Substitutions in an antibody Fv directed at a MafI family immunity protein

The Fv covers one helix of the target, the loop and short helical segment that follow it, and parts of the neighbouring strands, a surface that mixes hydrophobic, polar and charged side chains. The target is a MafI family immunity protein from Gammaproteobacteria. All structures and effects on binding described here are computed predictions, not laboratory measurements.

Target sequence: MNNLIEALNAGKRRGYEERCEIDGASFLFQYAIKKQNNLYYTYFFSVEESQMDVIEDDENEEIQTFRSLDEALSYLINRGAIVEKFSAIKNTLPF

Starting Fv: VH: EVQLVQSGAEVKKPGSSVKVSCKASGYTFTGYLMHWVRQAPGQGLEWIGEILAYTDSTKYNQKFKDRATLTVDKSTSTAYMELSSLRSEDTAVYYCARFNTEPKRNGFDVWGQGTLVTVSS VL: DIQMTQSPSSVSASVGDRVTITCKASQSIGNELAWYQQKPGKSPKLLIYKASNLQSGVPSRFSDSGSGTDFTLTISSLQPEDFATYFCQQYNFYSTTFGGGTKVEIK

Co-folded model of the target and the binder:
């Protein structure tokens, strides 16, 4: 339950990505969170996969800063994140 | 099947408190926000607040901040809403509702059946 | 907080009519808007999420248009089971707010 909290307090980054079919179209979603300097930074990216080759990476990125873990998690959940899916991030996200 | 089952109707006197329960089943309770909404007779829907069971984190409508308390019991997958210092205008049906994001649907897709709380002297 | 102004408060209509219900946000909410149907004595039922997407099992006669501040729910051909009260809802990271509701009743 508190593995996410312990990892963030240790300066480790957590997140995940997933692909979802929404109304027949395939979408990629990416979520990440880290704690740095007593602030919480969130990363959210979404794209319809058919459009991936025509967008620039930063066009669909959202990076936000929060004072509390609760606010950061609420932000990501409102963007579609599932907290239980957060895990160690390999080197694939720009965050 | 995702279900939210609420406790039964209550009759309360002004100045007292009420605690409504909402037992969740059919999904991972800690992974979703639980919201509480009320509806006074003949009126619209009024948001009370939300709780994330993973962190016990709450947010409240400013109107209810000093009187409402949202809690969870993770072991029973049950959410609670307590409202104190009841007044006659708190007479309403109280609902719990899950905020669902899968697959990115972002809405209250499952509601409890509602709990009528009547406050009268 | 964001205020949601919903109109009309009620509408009288016949089976087969086109019904439109509007919802206006006090500031831009992008597409973070949902619509609910509520029948007497029942819990609300999600119809539309993210402004334009029908919830599974909702008939295609329901649709939404708009973004930003102005949103419209349309029932293209009213059926007997559609007589109900309809609510819009904005949600964001900070809070959520419902419109005042529109009662659709038999003429």
């Amino acid at each position: 339950m508190n593995n996410l909290i312990e990892a963030l307090n240790a300066g480790k980054r957590r997140g995940y990505e997933e692909r979802c079919e929404i109304d027949g179209a395939s979408f990629l979603f990416q979520y990440a969170i880290k704690k740095q300097n007593n602030l919480y930074y969130t990363y959210f990216f979404s794209v319809e996969e058919s459009q991936m080759d025509v967008i620039e990476d930063d066009e669909n990125e959202e990076i936000q800063t929060f004072r509390s873990l609760d606010e950061a998690l609420s932000y990501l959940i409102n963007r579609g994140a599932i907290v239980e899916k957060f895990s160690a991030i390999k080197n694939t996200l720009p965050f | 099947e995702v279900q939210l089952v609420q406790s039964g109707a209550e009759v309360k006197k002004p100045g007292s408190s009420v605690k409504v329960s909402c037992k969740a089943s059919g999904y991972t309770f800690t992974g979703y926000l639980m919201h509480w909404v009320r509806q006074a007779p003949g009126q619209g829907l009024e948001w009370i607040g939300e709780i994330l069971a993973y962190t016990d984190s709450t947010k409240y409508n400013q109107k209810f901040k000093d009187r409402a308390t949202l809690t969870v019991d993770k072991s029973t997958s049950t959410a609670y809403m307590e409202l104190s210092s009841l007044r006659s205008e708190d007479t309403a049906v109280y609902y719990c509702a899950r905020f669902n994001t899968e697959p990115k649907r972002n809405g209250f897709d499952v509601w409890g059946q509602g709990t009528l709380v009547t406050v009268s002297s | 907080d964001i205020q949601m102004t919903q109109s009309p408060s009620s509408v009288s209509a016949s089976v087969g009519d086109r019904v439109t219900i509007t919802c206006k946000a006090s500031q831009s909410i992008g597409n973070e808007l949902a619509w609910y149907q509520q029948k007497p004595g029942k819990s609300p039922k999600l119809l539309i999420y993210k402004a334009s997407n029908l919830q599974s099992g909702v008939p295609s006669r329901f649709s939404d248009s708009g973004s930003g501040t102005d949103f419209t729910l349309t029932i293209s051909s009213l059926q007997p089971e559609d007589f109900a009260t309809y609510f819009c809802q904005q949600y964001n990271f900070y809070s959520t707010t419902f419109g005042g509701g529109t009662k659709v009743e038999i003429k």

Binder residues are marked HC (heavy chain) or LC (light chain), and unmarked residues belong to the target. Numbering is sequential along each chain and follows no antibody scheme. Each mutant is built on and compared with the reference, the best design up to that point.

(1) HC G31N + HC F99R alters a CDR-H1 glycine that grazes I82, V83 and E84, and a CDR-H3 ring that rests on N78. Under this pair, interaction with the target is predicted to be disfavoured, and the starting Fv remains the reference. No reliable pose emerges, so neither substitution can be singled out.

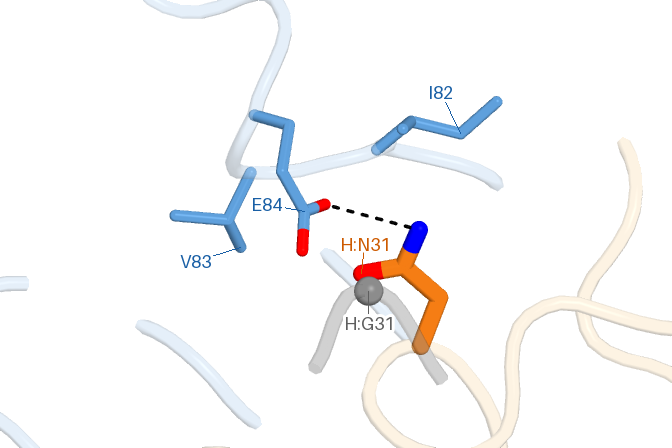
HC G31N beside I82, V83 and E84, with the old side chain gray, the new one orange and target residues blue. Here and below, any dashes link polar atoms that lie close in one sampled model; a bond that most other predictions lack is treated as absent in the text.

(2) HC T55I + LC E32Y replaces a CDR-H2 threonine hydrogen-bonded to D70 and a CDR-L1 glutamate that just reaches R79. The predicted call is enhanced binding, and this mutant becomes the reference. HC I55 lies against L73, while LC Y32 meets R79 and hydrogen-bonds to E62. Added hydrophobic contact and removal of an acid near E62 may both contribute.

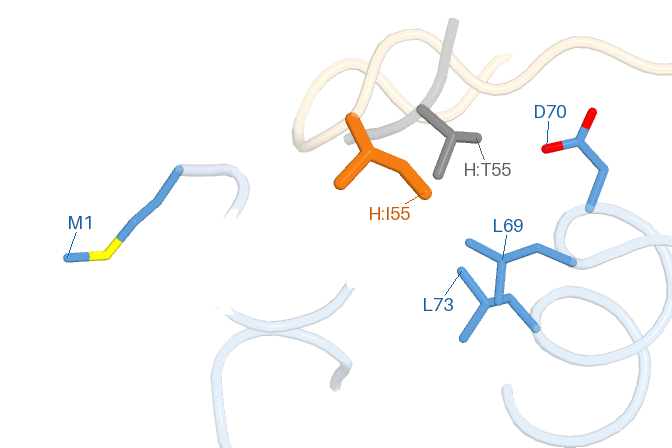
HC T55I with M1, L69, D70 and L73.

(3) HC E102T + LC Y49M changes a CDR-H3 glutamate that leans on I82 and a framework tyrosine without lasting target contact. Given these substitutions, the binder is expected to bind worse, and they are not kept. Neither new residue holds a contact, so the shorter threonine's failure to reach I82 is a possible cause.

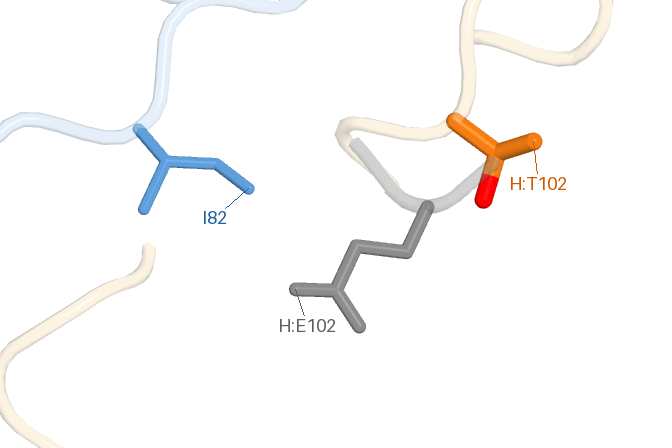
HC E102T beside I82.

(4) HC E102Y puts an aromatic ring in place of the same glutamate on I82. Predicted binding worsens sharply, and the complex cannot be placed with confidence. Both replacements tried here remove the charge and the flexible chain, either of which may matter.

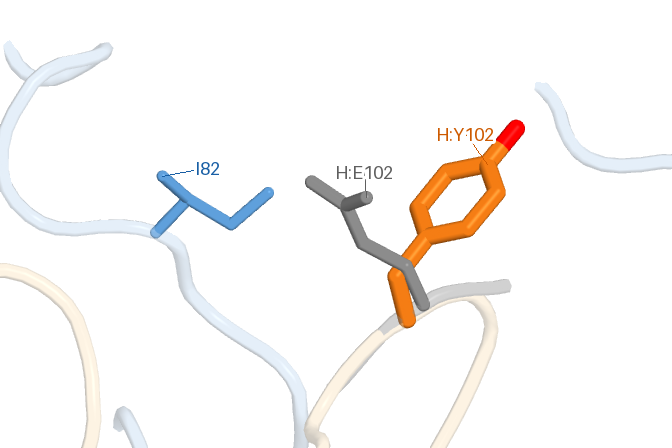
HC E102Y beside I82.

(5) HC S57R + LC Y32K replaces a CDR-H2 serine hydrogen-bonded to D70 and the tyrosine that engages E62 and R79. Bearing both, the binder is predicted to bind much less strongly. No dependable pose is available to explain this, but placing positive charges near target acids is apparently not enough.

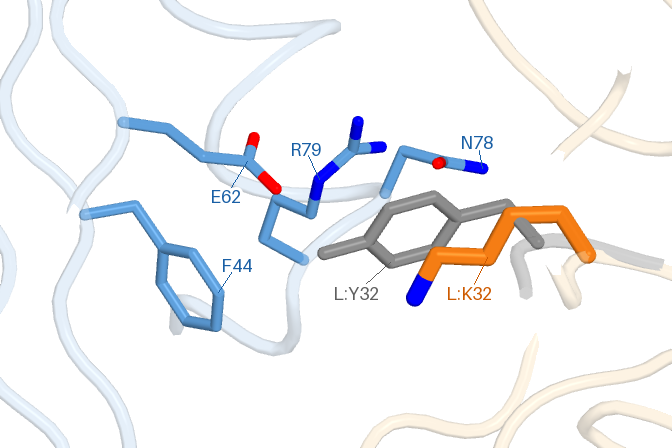
LC Y32K with F44, E62, N78 and R79.

(6) LC K50W + LC Y91H changes a CDR-L2 lysine that brushes F29 and a CDR-L3 tyrosine that lies against N78 and bonds to it through its own backbone. The model output is impaired binding. LC H91 hydrogen-bonds to N78, but LC W50 finds no stable partner and the pose shifts. The loss of hydrogen bonds from HC E50 to S74 and from HC S57 to D70 may outweigh the contacts gained.

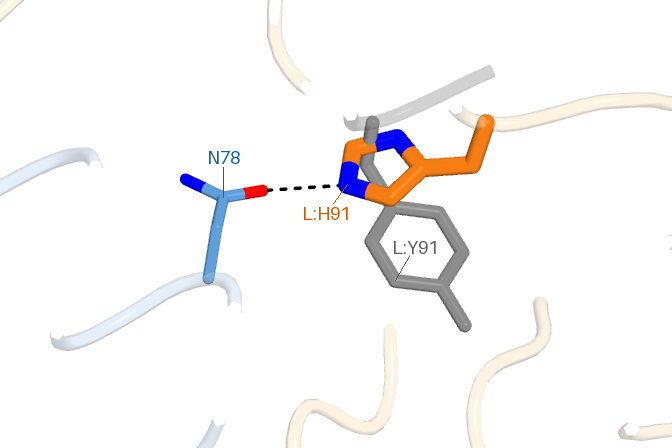
LC Y91H beside N78.

(7) LC Y32E + LC Y94T reverts the tyrosine at E62 and R79 and shortens a CDR-L3 residue that covers F66 and E71. Under this pair, the modelled interaction is disfavoured. LC E32 only skims N78 and R79, and LC T94 makes no persistent contact. Both sites probably benefit from the reach of a tyrosine, although their shares are not separated.

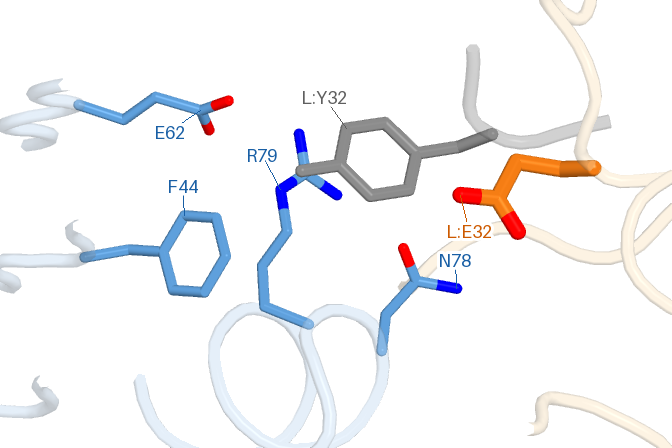
LC Y32E with F44, E62, N78 and R79.

(8) HC F99L + HC K104R changes the ring on I77 and N78 together with a CDR-H3 lysine. That lysine runs along C20, I22 and F29, forms a salt bridge with E18, and hydrogen-bonds to Y31 and the G80 backbone. The predicted call is greatly reduced binding, with no trustworthy pose. The broad guanidinium group of arginine may fit poorly where lysine's compact amine sits, but this mutant does not isolate it.

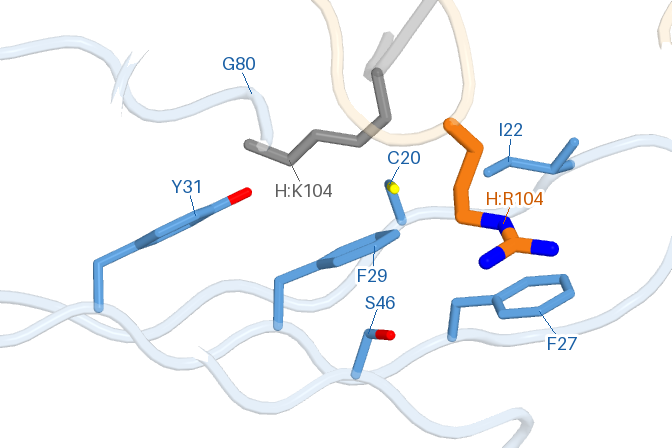
HC K104R among C20, I22, F29, Y31 and G80.

(9) HC L33W + LC Y91H enlarges a CDR-H1 leucine seated on I77 and again replaces the tyrosine at N78. If given this pair, the binder is expected to bind far worse. Its placement is uncertain, so crowding of the helix by the bulky indole is only a conjecture.

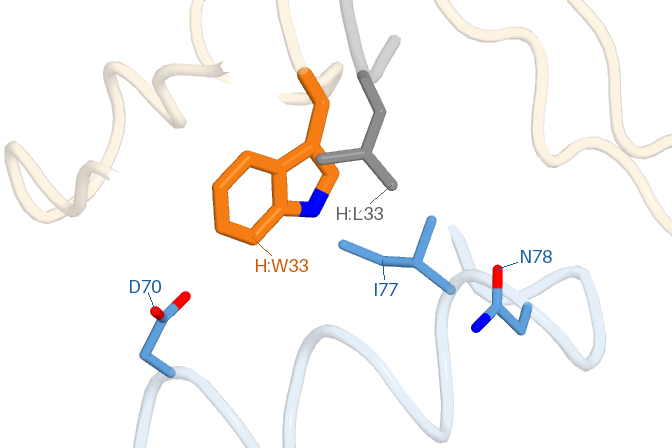
HC L33W with D70, I77 and N78.

(10) HC L52W + LC N92D alters a CDR-H2 leucine touching V83 and a CDR-L3 asparagine that bonds to R79 through both side chain and backbone. Computed binding worsens greatly. HC W52 spreads over L73, I77 and V83, and LC D92 forms a salt bridge with R79. However, HC Y54 loses V83 and E84, and HC I55 loses L73, which suggests that attractive local contacts come at the expense of neighbouring ones.

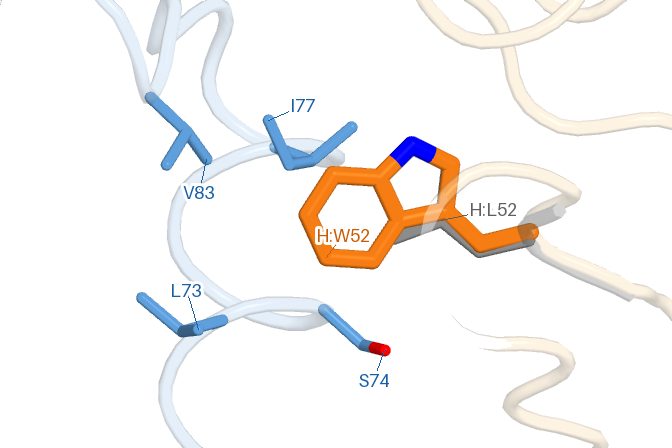
HC L52W with L73, S74, I77 and V83, the old binder laid onto the new pose.

(11) HC L33I + LC Y91A exchanges the leucine on I77 for its isomer and removes the ring at N78. With these substitutions, the binder is predicted to bind much less strongly. HC I33 still meets I77, whereas LC A91 scarcely reaches N78, and contacts from HC E50 and HC K59 to the helix disappear. The missing ring is the more plausible cause, though it is not tested alone.

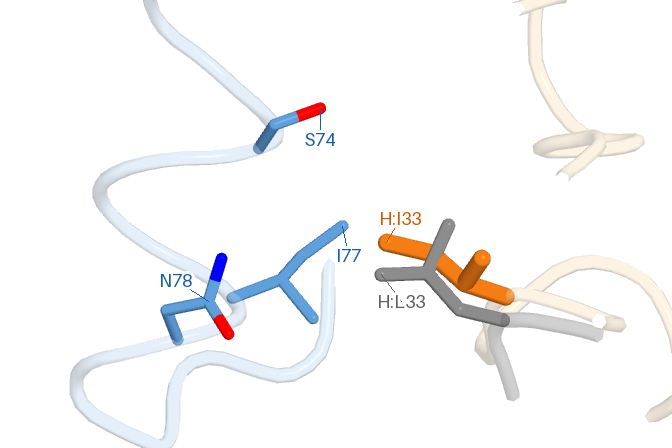
HC L33I with S74, I77 and N78.

(12) HC F99L alone replaces the ring lying across I77 and N78. The model output is severely impaired binding. Leucine retains only N78, and LC Y91 loses both its packing and its backbone hydrogen bond there. The phenylalanine thus appears to support both chains around N78, and its removal could suffice to explain mutant 8.

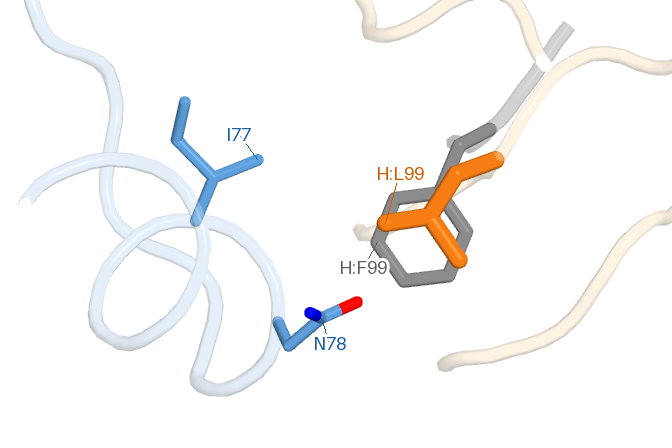
HC F99L beside I77 and N78.

(13) HC G31Y + LC Y91S adds a ring at the glycine bordering E84 and removes the one against N78. Under this pair, interaction is predicted to be strongly disfavoured, and no pose is well defined. Histidine, alanine and serine at LC 91 have each appeared in poorer mutants, consistent with a preference for tyrosine, but always alongside another substitution.

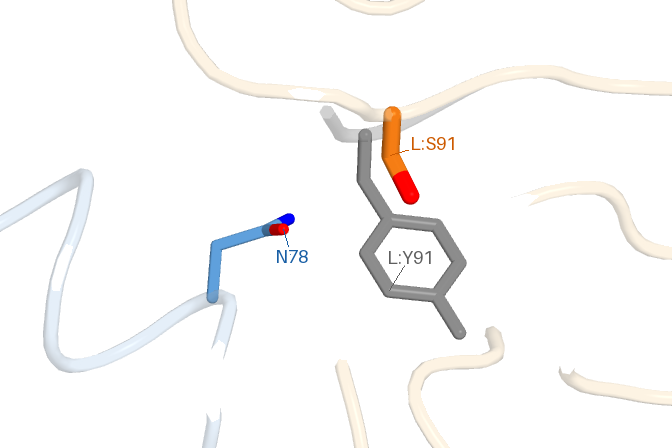
LC Y91S beside N78.

(14) HC T30K + HC P103N changes a CDR-H1 threonine hydrogen-bonded to E84 and a CDR-H3 proline in marginal contact with I22. The predicted call is enhanced binding, and this mutant succeeds mutant 2 as the reference. HC K30 rests against E84, HC N103 remains marginal, and HC L52 regains a contact with I77. These changes explain little, although charge attraction to E84 or a freer loop backbone might help.

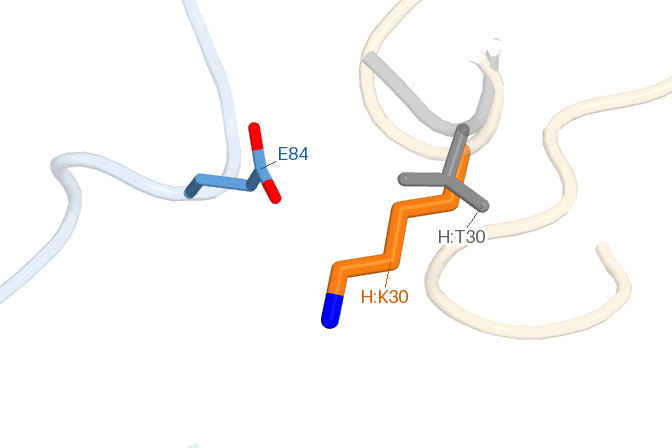
HC T30K beside E84.

(15) HC K30T + HC F99L reverts the lysine on E84 and again replaces the ring over I77 and N78. Given both, the binder is expected to bind worse, so mutant 14 stays the reference. HC T30 recovers its hydrogen bond to E84, but HC L99 hardly meets either partner. In light of mutant 12, the leucine is the likelier cause.

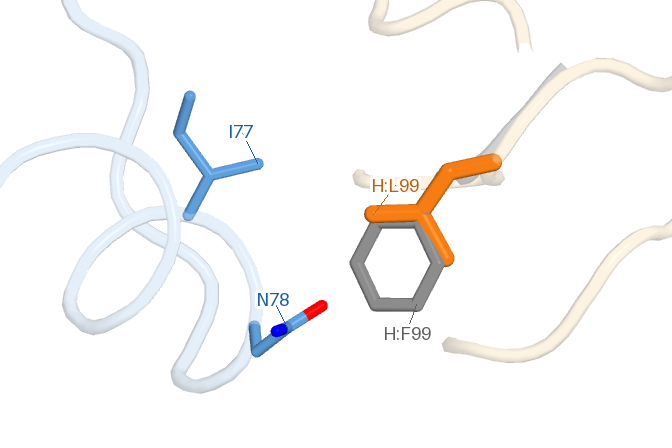
HC F99L with I77 and N78.

(16) HC N106L replaces a CDR-H3 asparagine that makes only glancing contact with N78 in the reference. Modelled binding improves, and the substitution is carried forward. Leucine settles against R79 and G80, although hydrogen bonds from LC Y32 to E62 and from LC Y94 to E71 are lost. The gain belongs to this single change, probably because a nonpolar side chain covers the start of the target loop better than an underused amide.

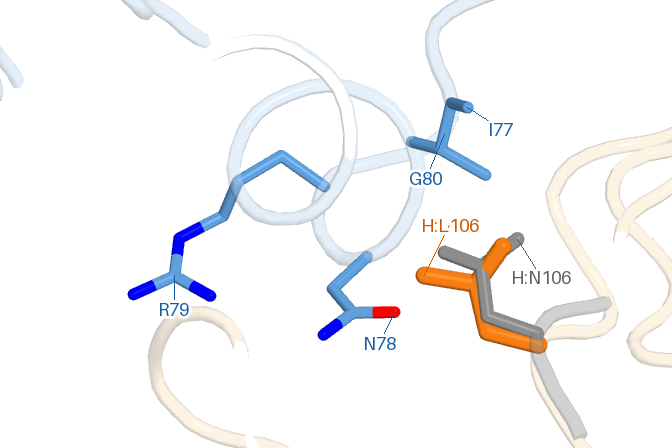
HC N106L with I77, N78, R79 and G80.

(17) HC S57Y + LC Y32V alters the serine bonded to D70 and the tyrosine that now both lies along R79 and hydrogen-bonds to it. Bearing this pair, the binder is predicted to bind less strongly. HC Y57 contacts D70 and bonds to its backbone, while LC V32 falls almost out of reach of R79. Reduced coverage of that arginine is a reasonable explanation, in keeping with mutants 5 and 7.

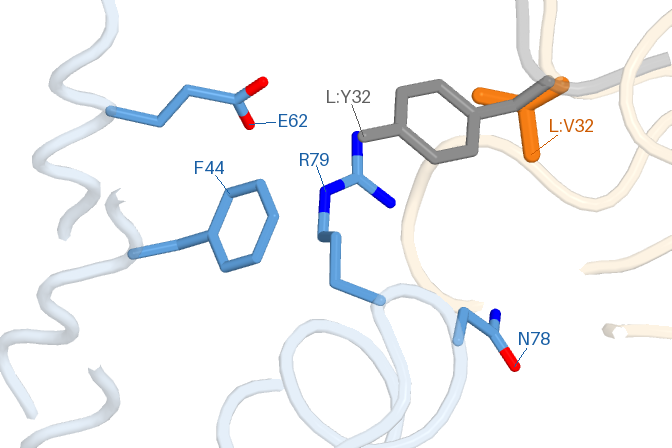
LC Y32V with F44, E62, N78 and R79.

(18) HC K30T + LC F93S reverts the lysine, now only loosely against E84, and replaces a CDR-L3 phenylalanine whose ring sits on Y75 and whose backbone bonds to N78. The model output is essentially unaltered binding, and the reference is retained. HC T30 hydrogen-bonds to E84, and LC S93 gives up Y75 but keeps the backbone bond. Either both side chains matter little or their effects cancel.

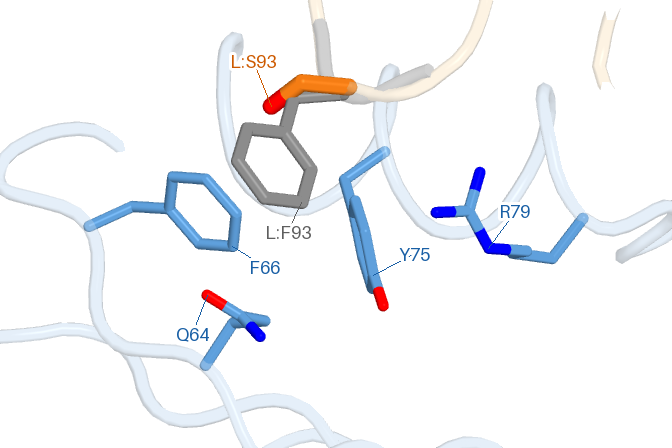
LC F93S with Q64, F66, Y75 and R79.

The best design overall is mutant 16, which carries HC T30K + HC T55I + HC P103N + HC N106L + LC E32Y. It is predicted to bind far better than the starting Fv, and its interface is modelled with confidence.

Final Fv: VH: EVQLVQSGAEVKKPGSSVKVSCKASGYTFKGYLMHWVRQAPGQGLEWIGEILAYIDSTKYNQKFKDRATLTVDKSTSTAYMELSSLRSEDTAVYYCARFNTENKRLGFDVWGQGTLVTVSS VL: DIQMTQSPSSVSASVGDRVTITCKASQSIGNYLAWYQQKPGKSPKLLIYKASNLQSGVPSRFSDSGSGTDFTLTISSLQPEDFATYFCQQYNFYSTTFGGGTKVEIK

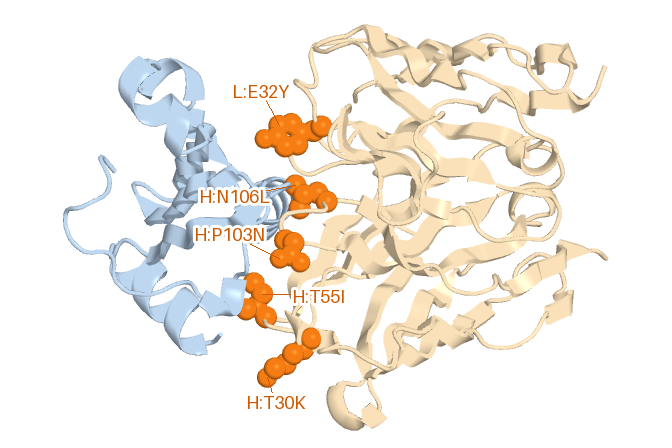
The final complex, with the target pale blue, the binder pale orange and side chains that differ from the start as orange spheres.

The predictions favour a binder that closely encloses I77, N78, R79 and G80. Single substitutions give the firmest evidence, supporting phenylalanine over leucine at HC 99, leucine over asparagine at HC 106, and glutamate over tyrosine at HC 102. Paired substitutions point to tyrosines at LC 32 for R79, LC 91 near N78 and LC 94 for F66 and E71. They also suggest medium-sized aliphatic side chains at HC 33, HC 52 and HC 55 for the patch formed by L73, I77 and V83.

Around this centre, the favoured design keeps polar partners: HC E50 for S74, HC S57 for D70, LC N92 for R79, and HC K104 for E18, Y31 and the G80 backbone. HC 30 and LC 93 appear more tolerant, at least when changed together. The predictions argue against shrinking the aromatic residues at HC 99, LC 32 and LC 91 and, less directly, against enlarging HC G31 or placing tryptophan at HC 33 or HC 52, since a new contact may cost more among its neighbours than it adds.